Q: How does a binder grip a site where nonpolar side chains sit among exposed backbone, hydroxyl groups and charges? The target is a ketosteroid isomerase-like protein from Armatimonas, and the binder is a 94-residue helical minibinder.

Target: MRTTLLFCAALVAPAPVFAQQAPAQKTPTRAEAIAATNEADTKRIDAMVKGDLAALETIFTKDLTYTHSSGKSDTKESLLEAMKTGATKYLAVTLSEKKHQVYGNTVIVTGLTEVKVKAGENEVAFKARFTEVWTRQKGEWRFAAWQTTRLPEAK

Starting binder: SDVLTAEDIAEAERAIAEAQRILREVHSTSKQIQKFLRQIRDALARALELIAKQAPADEIRAIVAKLRKAIYALDSYLMIFGDPDEDERRRRAQ

Predicted complex (target, then binder):
Amino acid sequence: MRTTLLFCAALVAPAPVFAQQAPAQKTPTRAEAIAATNEADTKRIDAMVKGDLAALETIFTKDLTYTHSSGKSDTKESLLEAMKTGATKYLAVTLSEKKHQVYGNTVIVTGLTEVKVKAGENEVAFKARFTEVWTRQKGEWRFAAWQTTRLPEAK
Amino acid sequence: SDVLTAEDIAEAERAIAEAQRILREVHSTSKQIQKFLRQIRDALARALELIAKQAPADEIRAIVAKLRKAIYALDSYLMIFGDPDEDERRRRAQ
């Protein structure tokens, strides 16, 4: 008759549901990754056009490689310095024809960009095909790589 | 401030030296690059003129800042677009 006291131990441990639902750090679905990187890309472009260096510090990975159509690359630090000094000012940036390749915590985006930039007192505009890479670090999508191939000017 | 500080003088010397180096070393058939080089040349000439005639410190600071901006403009353009003439020379040397 004493063994019936053991079903007190079967007082069903609390379901762990709520603790296991918490982490936002699990691998996102494809749809979640696309939506989040599109939103992050909008914030990146806005920050670049505004010269919001503080926002870009958080958006860029530490080891960002930003490769221009010239084939020359900026680091995170040199790109931010160019904006800080006014050597480069982004006036307008659009992205279109976007295609996403999702690999867990990495998203590659390709498409068409149209850019207007000011170098000193001179405005320069161009179109390019772009490739960019987003990586998720501690629950945040960060901009890790950029590269363009410039398209001919329309006549 | 009515007088050039030591920092003002050091920046003027650095900007002038860099402009002189660029004008010696950078040659291009690109119309756009030639425009940047003319802007650097004009600002450099004006800076040397104002210094030689002992212009007010504010005028010297302003022209040195303009010279620095012209140098940065060429650097930014070359970073983004490159120089087709330099690229062609590199290909032939490969």

A: It has to cover the greasy patches while leaving polar groups a partner or access to water. All structures and effects on binding here are computed, not measured. Each mutant is compared with the template, the best design so far.

Q: Binder Ala73, in helix 3, rests against target Ala119. What consequence does A73W have for binding?

A: Predicted binding becomes far weaker, and the binder cannot be placed reliably. The indole is probably too bulky for a space that held a methyl group.

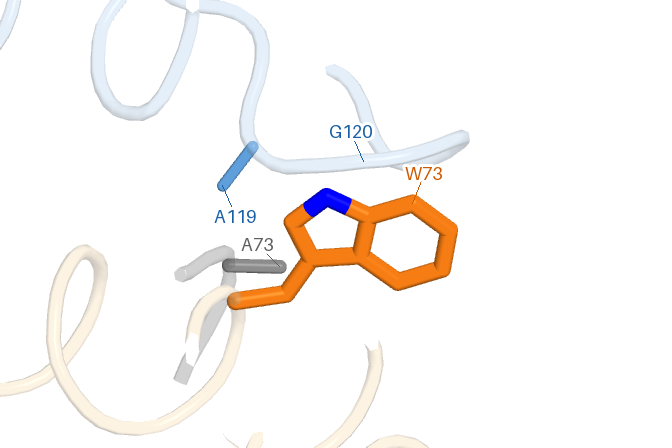
A73W beside target Ala119 and Gly120, with the old side chain gray, the new one orange and target residues blue. Each close-up shows one of several predicted models, with close polar atoms joined by dashes; the text goes by what most predictions agree on, which may be fewer bonds.

Q: Phe81, ending helix 3, lies against target Val124, Phe126 and Arg150. Does F81Q leave affinity intact?

A: No, predicted affinity drops. No dependable bound arrangement emerges, but a polar amide plausibly suits this largely nonpolar patch poorly.

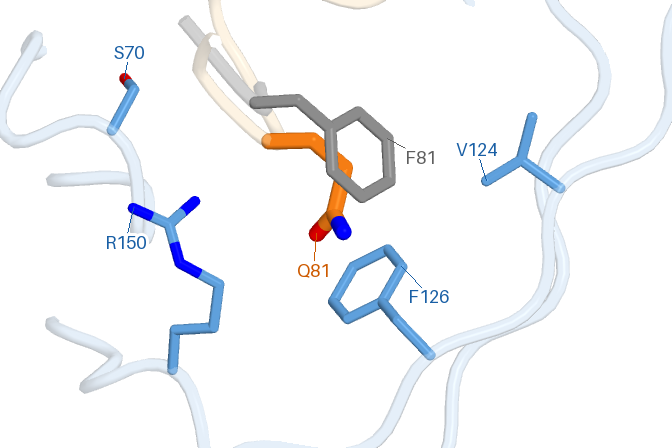
F81Q near target Val124, Phe126 and Arg150.

Q: The backbone of Leu78, in helix 3, hydrogen-bonds to target Lys72. What's the effect of L78I?

A: Positive, by prediction, so it enters the template. Ile78 only grazes target Ser70 and Lys72, but binder Glu86 gains a salt bridge to that lysine. The benefit may be indirect, through a small repositioning.

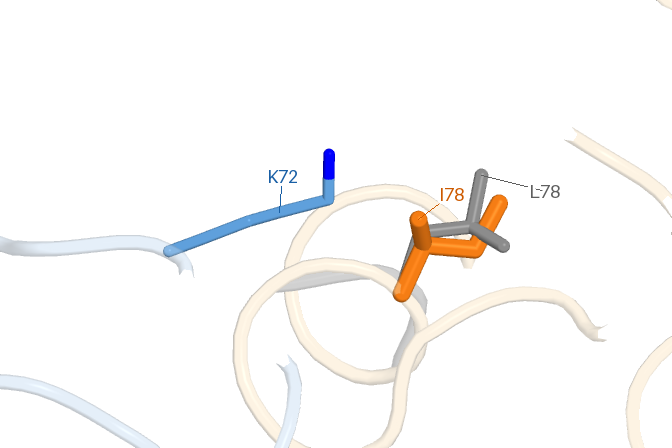
L78I beside target Lys72.

Q: Binder Phe81 now touches target Val117 too. If the template acquires F81I, which way would binding move?

A: Probably nowhere; the prediction stays flat and Phe81 remains. Isoleucine keeps target Val124 and Phe126 while losing Val117 and Arg150, suggesting that nonpolar cover matters more than an aromatic ring.

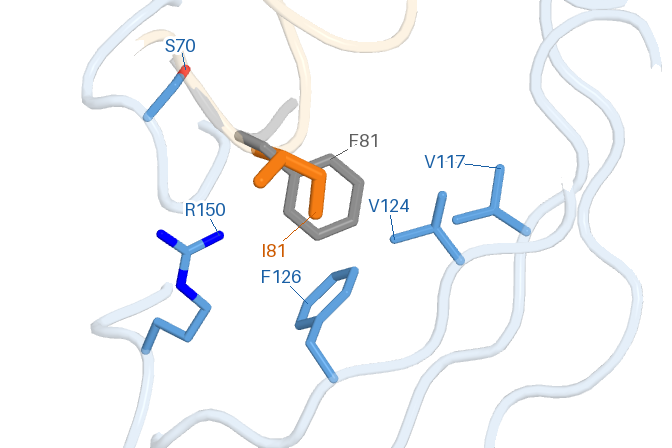
F81I among target Val117, Val124, Phe126 and Arg150.

Q: Gln32, in helix 2, brushes target Asn122, and binder Ala73 still meets target Ala119. After Q32M/A73G, does the binder attach better?

A: Yes, it is predicted to attach far better, and both edits are kept. Met32 packs against target Asn122, Gly73 skims Ala87, Ala119 and Gly120, and binder Lys69 gains contact with target Gly120 and a salt bridge to Glu121. Removing the methyl may let this target loop settle while methionine supports it, but neither edit can be credited alone.

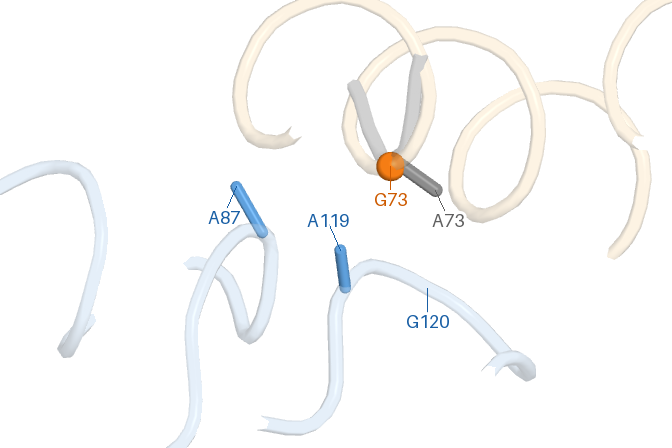
A73G facing target Ala87, Ala119 and Gly120.

Q: Gln39, in helix 2, hydrogen-bonds to target Asn122, while binder Ile78 grazes target Ser70 and Lys72. What does Q39R/I78H do to binding?

A: Modelled binding weakens, so neither stays. Arg39 keeps the hydrogen bond and pairs with target Glu121, while His78 makes little contact. However, binder Lys69 loses its salt bridge, and target Asn122 loses its packing with Met32 and its hydrogen bond from Lys35. Arginine may disrupt an existing network, though histidine could share the blame.

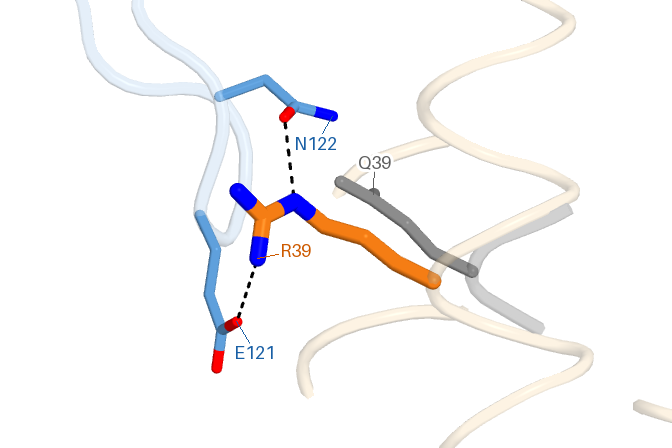
Q39R beside target Glu121 and Asn122.

Q: Ile80, in helix 3, contacts target His68 and Val117 and bonds backbone to backbone with Ser70. Does affinity survive I80T intact?

A: No, computed affinity falls. Thr80 retains the backbone bond but trades those side-chain contacts for target Phe126. A smaller, more polar residue probably fills this spot less well.

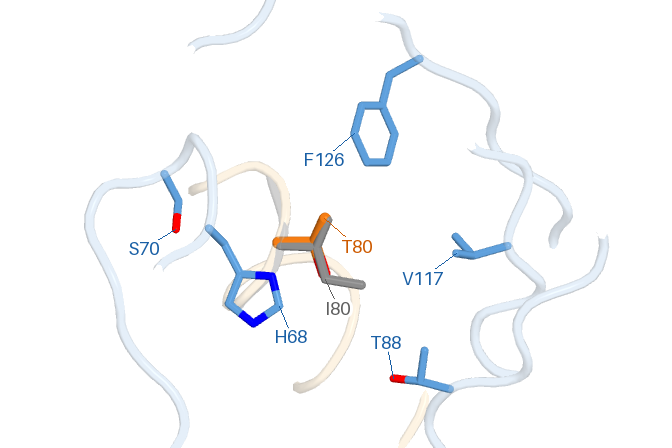
I80T among target His68, Ser70, Val117 and Phe126.

Q: Lys69, in helix 3, touches target Gly120 and forms that salt bridge with Glu121. What's the effect of K69L?

A: Positive in the prediction, and the template takes it. Leu69 lies against target Gly86, Gly120 and Glu121, and binder Lys66 takes over the salt bridge, although Ile80 loses target Val117. Leucine likely covers the exposed glycine backbone well, while the charge still finds a partner.

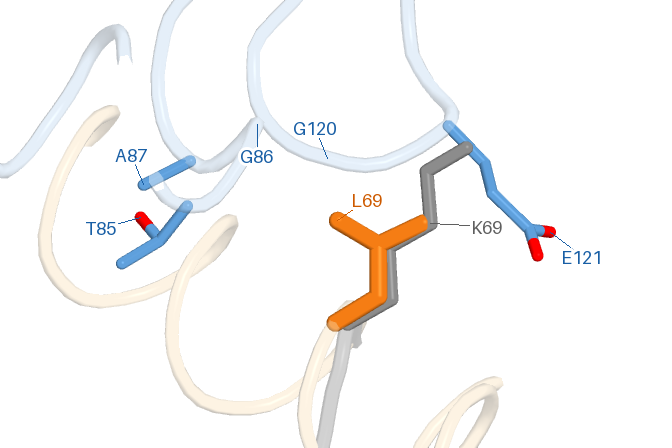
K69L near target Gly86, Gly120 and Glu121.

Q: Lys31, in helix 2, has no lasting target contact, while binder Phe81 meets target Val124, Phe126 and Arg150. Where would K31P/F81M move binding?

A: Probably nowhere, as modelled, so the template stands. Met81 keeps those partners and adds a backbone hydrogen bond to Arg150, and binder Ile80 picks up target Val117 and Phe126. Flexible, nonpolar methionine seems an adequate substitute for the ring.

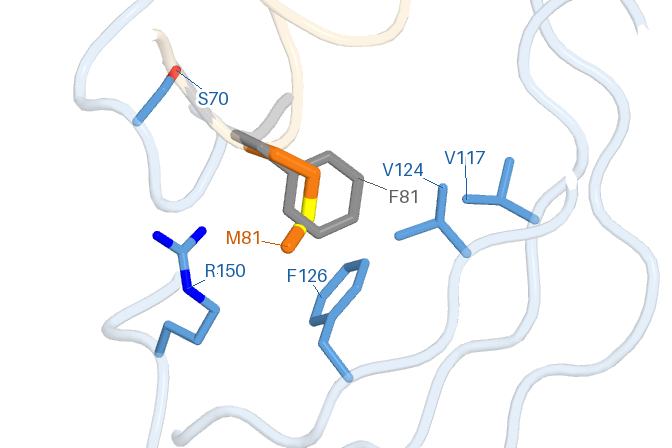
F81M against target Val124, Phe126 and Arg150.

Q: Binder Leu69 spans target Gly86, Gly120 and Glu121. Ser76, on the same helix, touches target Ala87 and hydrogen-bonds to its backbone and to Thr88. Does L69M/S76V improve attachment?

A: No, this mutant is expected to attach less well. Val76 contacts target Ala87, Thr88 and Ala119 without those hydrogen bonds, and target Glu121 loses both its contact with position 69 and its salt bridge to Lys66. The missing hydroxyl is a plausible cause, but the edits come together.

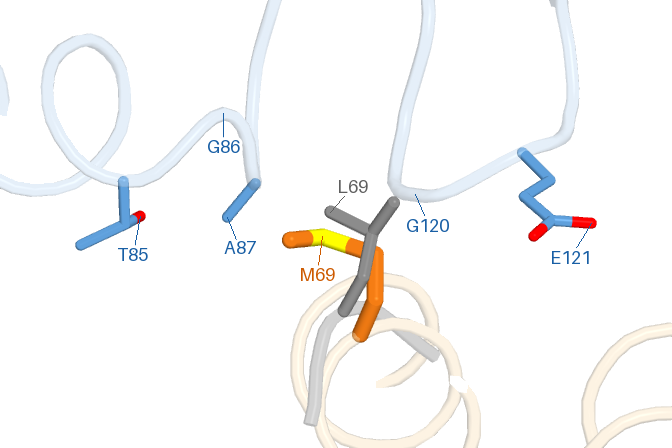
L69M near target Gly86, Gly120 and Glu121.

Q: Back to binder Phe81, on target Val124, Phe126 and Arg150. What consequence does F81M have alone?

A: Essentially none for predicted binding, and Phe81 stays. Methionine holds the same partners, and binder Ile80 again gains target Val117 and Phe126. The patch appears to accept several hydrophobic shapes.

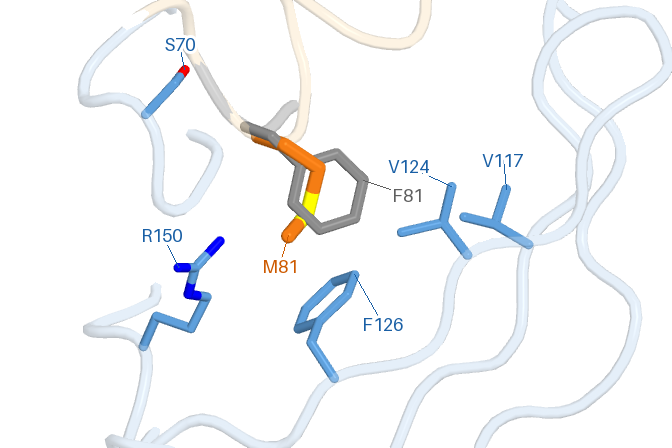
F81M among target Val117, Val124, Phe126 and Arg150.

Q: And does K31P alone, at that lysine without a steady target partner, leave affinity intact?

A: Yes, computed affinity is about the same, and the edit is not kept. Pro31 also has no steady partner, though binder Ile80 gains target Val117 and Phe126. Proline often disturbs helices, and the contacts don't explain why it is tolerated here.

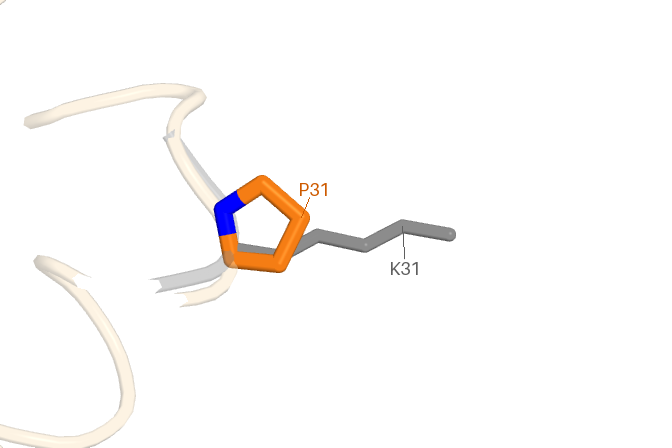
K31P, with no target residue close enough to draw.

Q: Tyr77, in helix 3, leans on target Val124. What's the effect of Y77S?

A: Negative, by prediction. Ser77 only brushes target Ala119, binder Met32 loses target Asn122, and the salt bridge from binder Lys66 disappears. The large ring may help position the neighbouring target loop.

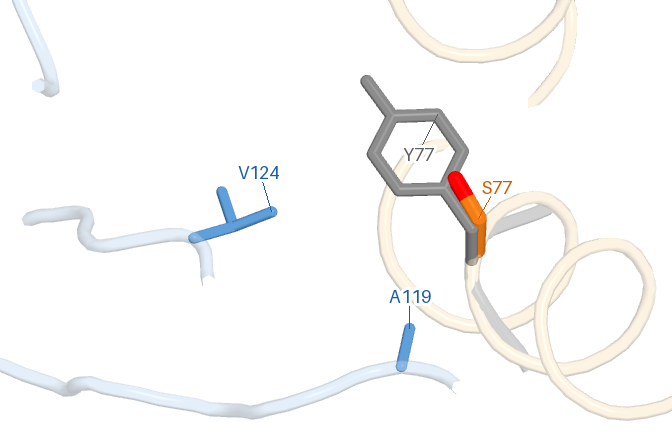
Y77S near target Ala119 and Val124.

Q: Gln54, in a binder loop, makes no steady target contact, while Leu69 covers target Gly86, Gly120 and Glu121. Which way would Q54G/L69M move binding?

A: It is expected to stay flat, so the template holds. Gly54 makes no steady contact either, and target Glu121 again loses position 69 and the Lys66 bridge. Those losses seem affordable, which points toward S76V in the earlier pair without isolating it.

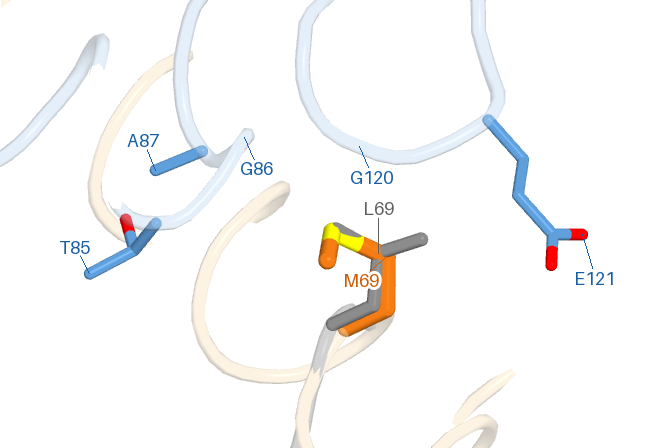
L69M beside target Gly86, Gly120 and Glu121.

Q: Gly82, in the loop after helix 3, lightly touches target Ser70. Does the binder attach better after G82T?

A: No, it attaches less well in the prediction. Thr82 skims target Ser69 and Ser70, and binder Ile80 gains target Phe126. These contacts don't explain the drop; perhaps the loop needs glycine's backbone freedom.

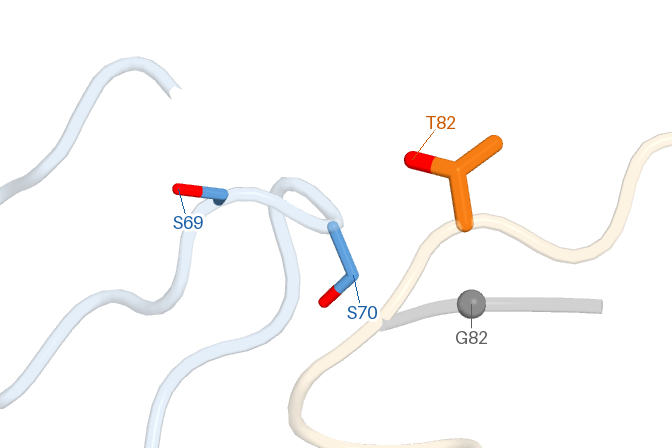
G82T beside target Ser69 and Ser70.

Q: With binder Tyr77 still resting on target Val124, what consequence does Y77A have?

A: Predicted binding becomes far weaker. Ala77 has no lasting contact, binder Met32 and Lys35 stop packing against target Asn122, and Leu69 leaves target Gly86. New backbone hydrogen bonds, from binder Met79 to target Ser70 and binder Ile80 to target Arg150, don't compensate. As with serine, losing the ring seems to unsettle the wider interface.

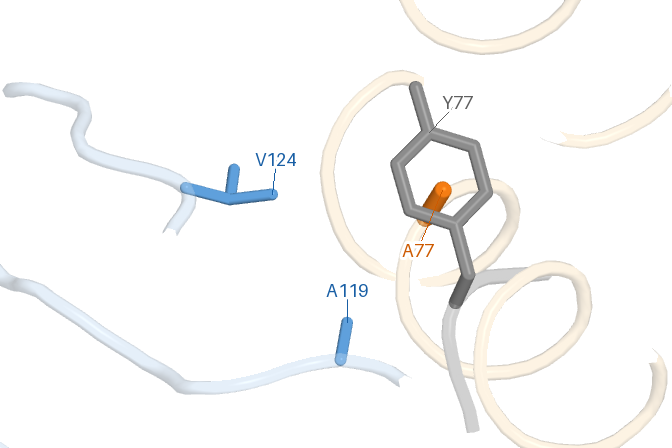
Y77A near target Ala119 and Val124.

Q: Which design comes out best overall?

A: The one carrying Q32M/K69L/A73G/L78I. It is predicted to bind far better than the start, with a confidently modelled interface.

Its sequence: SDVLTAEDIAEAERAIAEAQRILREVHSTSKMIQKFLRQIRDALARALELIAKQAPADEIRAIVAKLRLAIYGLDSYIMIFGDPDEDERRRRAQ

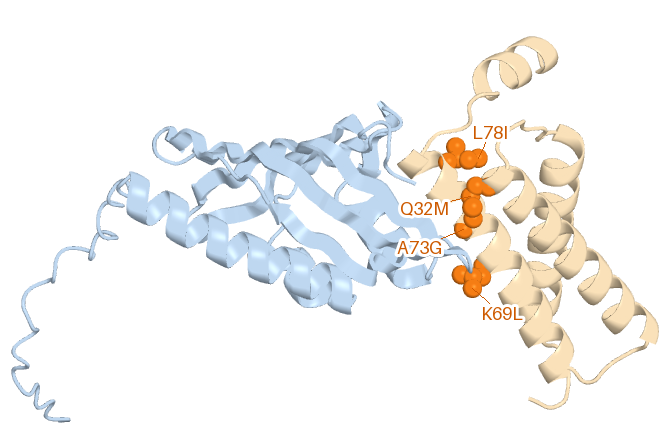
The final complex, with the target pale blue, the binder pale orange and side chains that differ from the start as orange spheres.

Q: So what does this target want from a binder?

A: The predictions favor an interface carried by helix 3, with a large ring at 77 against target Val124, isoleucine at 80 against target His68, and a hydrophobic residue at 81, where phenylalanine, isoleucine and methionine perform alike. They also favor leucine over lysine at 69, isoleucine over leucine at 78, and Gly73 together with Met32.

Around these, the best model keeps polar partners: binder Ser76 with target Ala87 and Thr88, binder Lys35 and Gln39 with target Asn122, and the backbone of binder Met79 and Ile80 with target Ser70. Salt bridges join binder Lys66 to target Glu121 and binder Glu86 to target Lys72.

The predictions disfavor great bulk at 73, small residues at 77, polar replacements at 80 or 81, threonine at 82, and the pairs Q39R/I78H and L69M/S76V.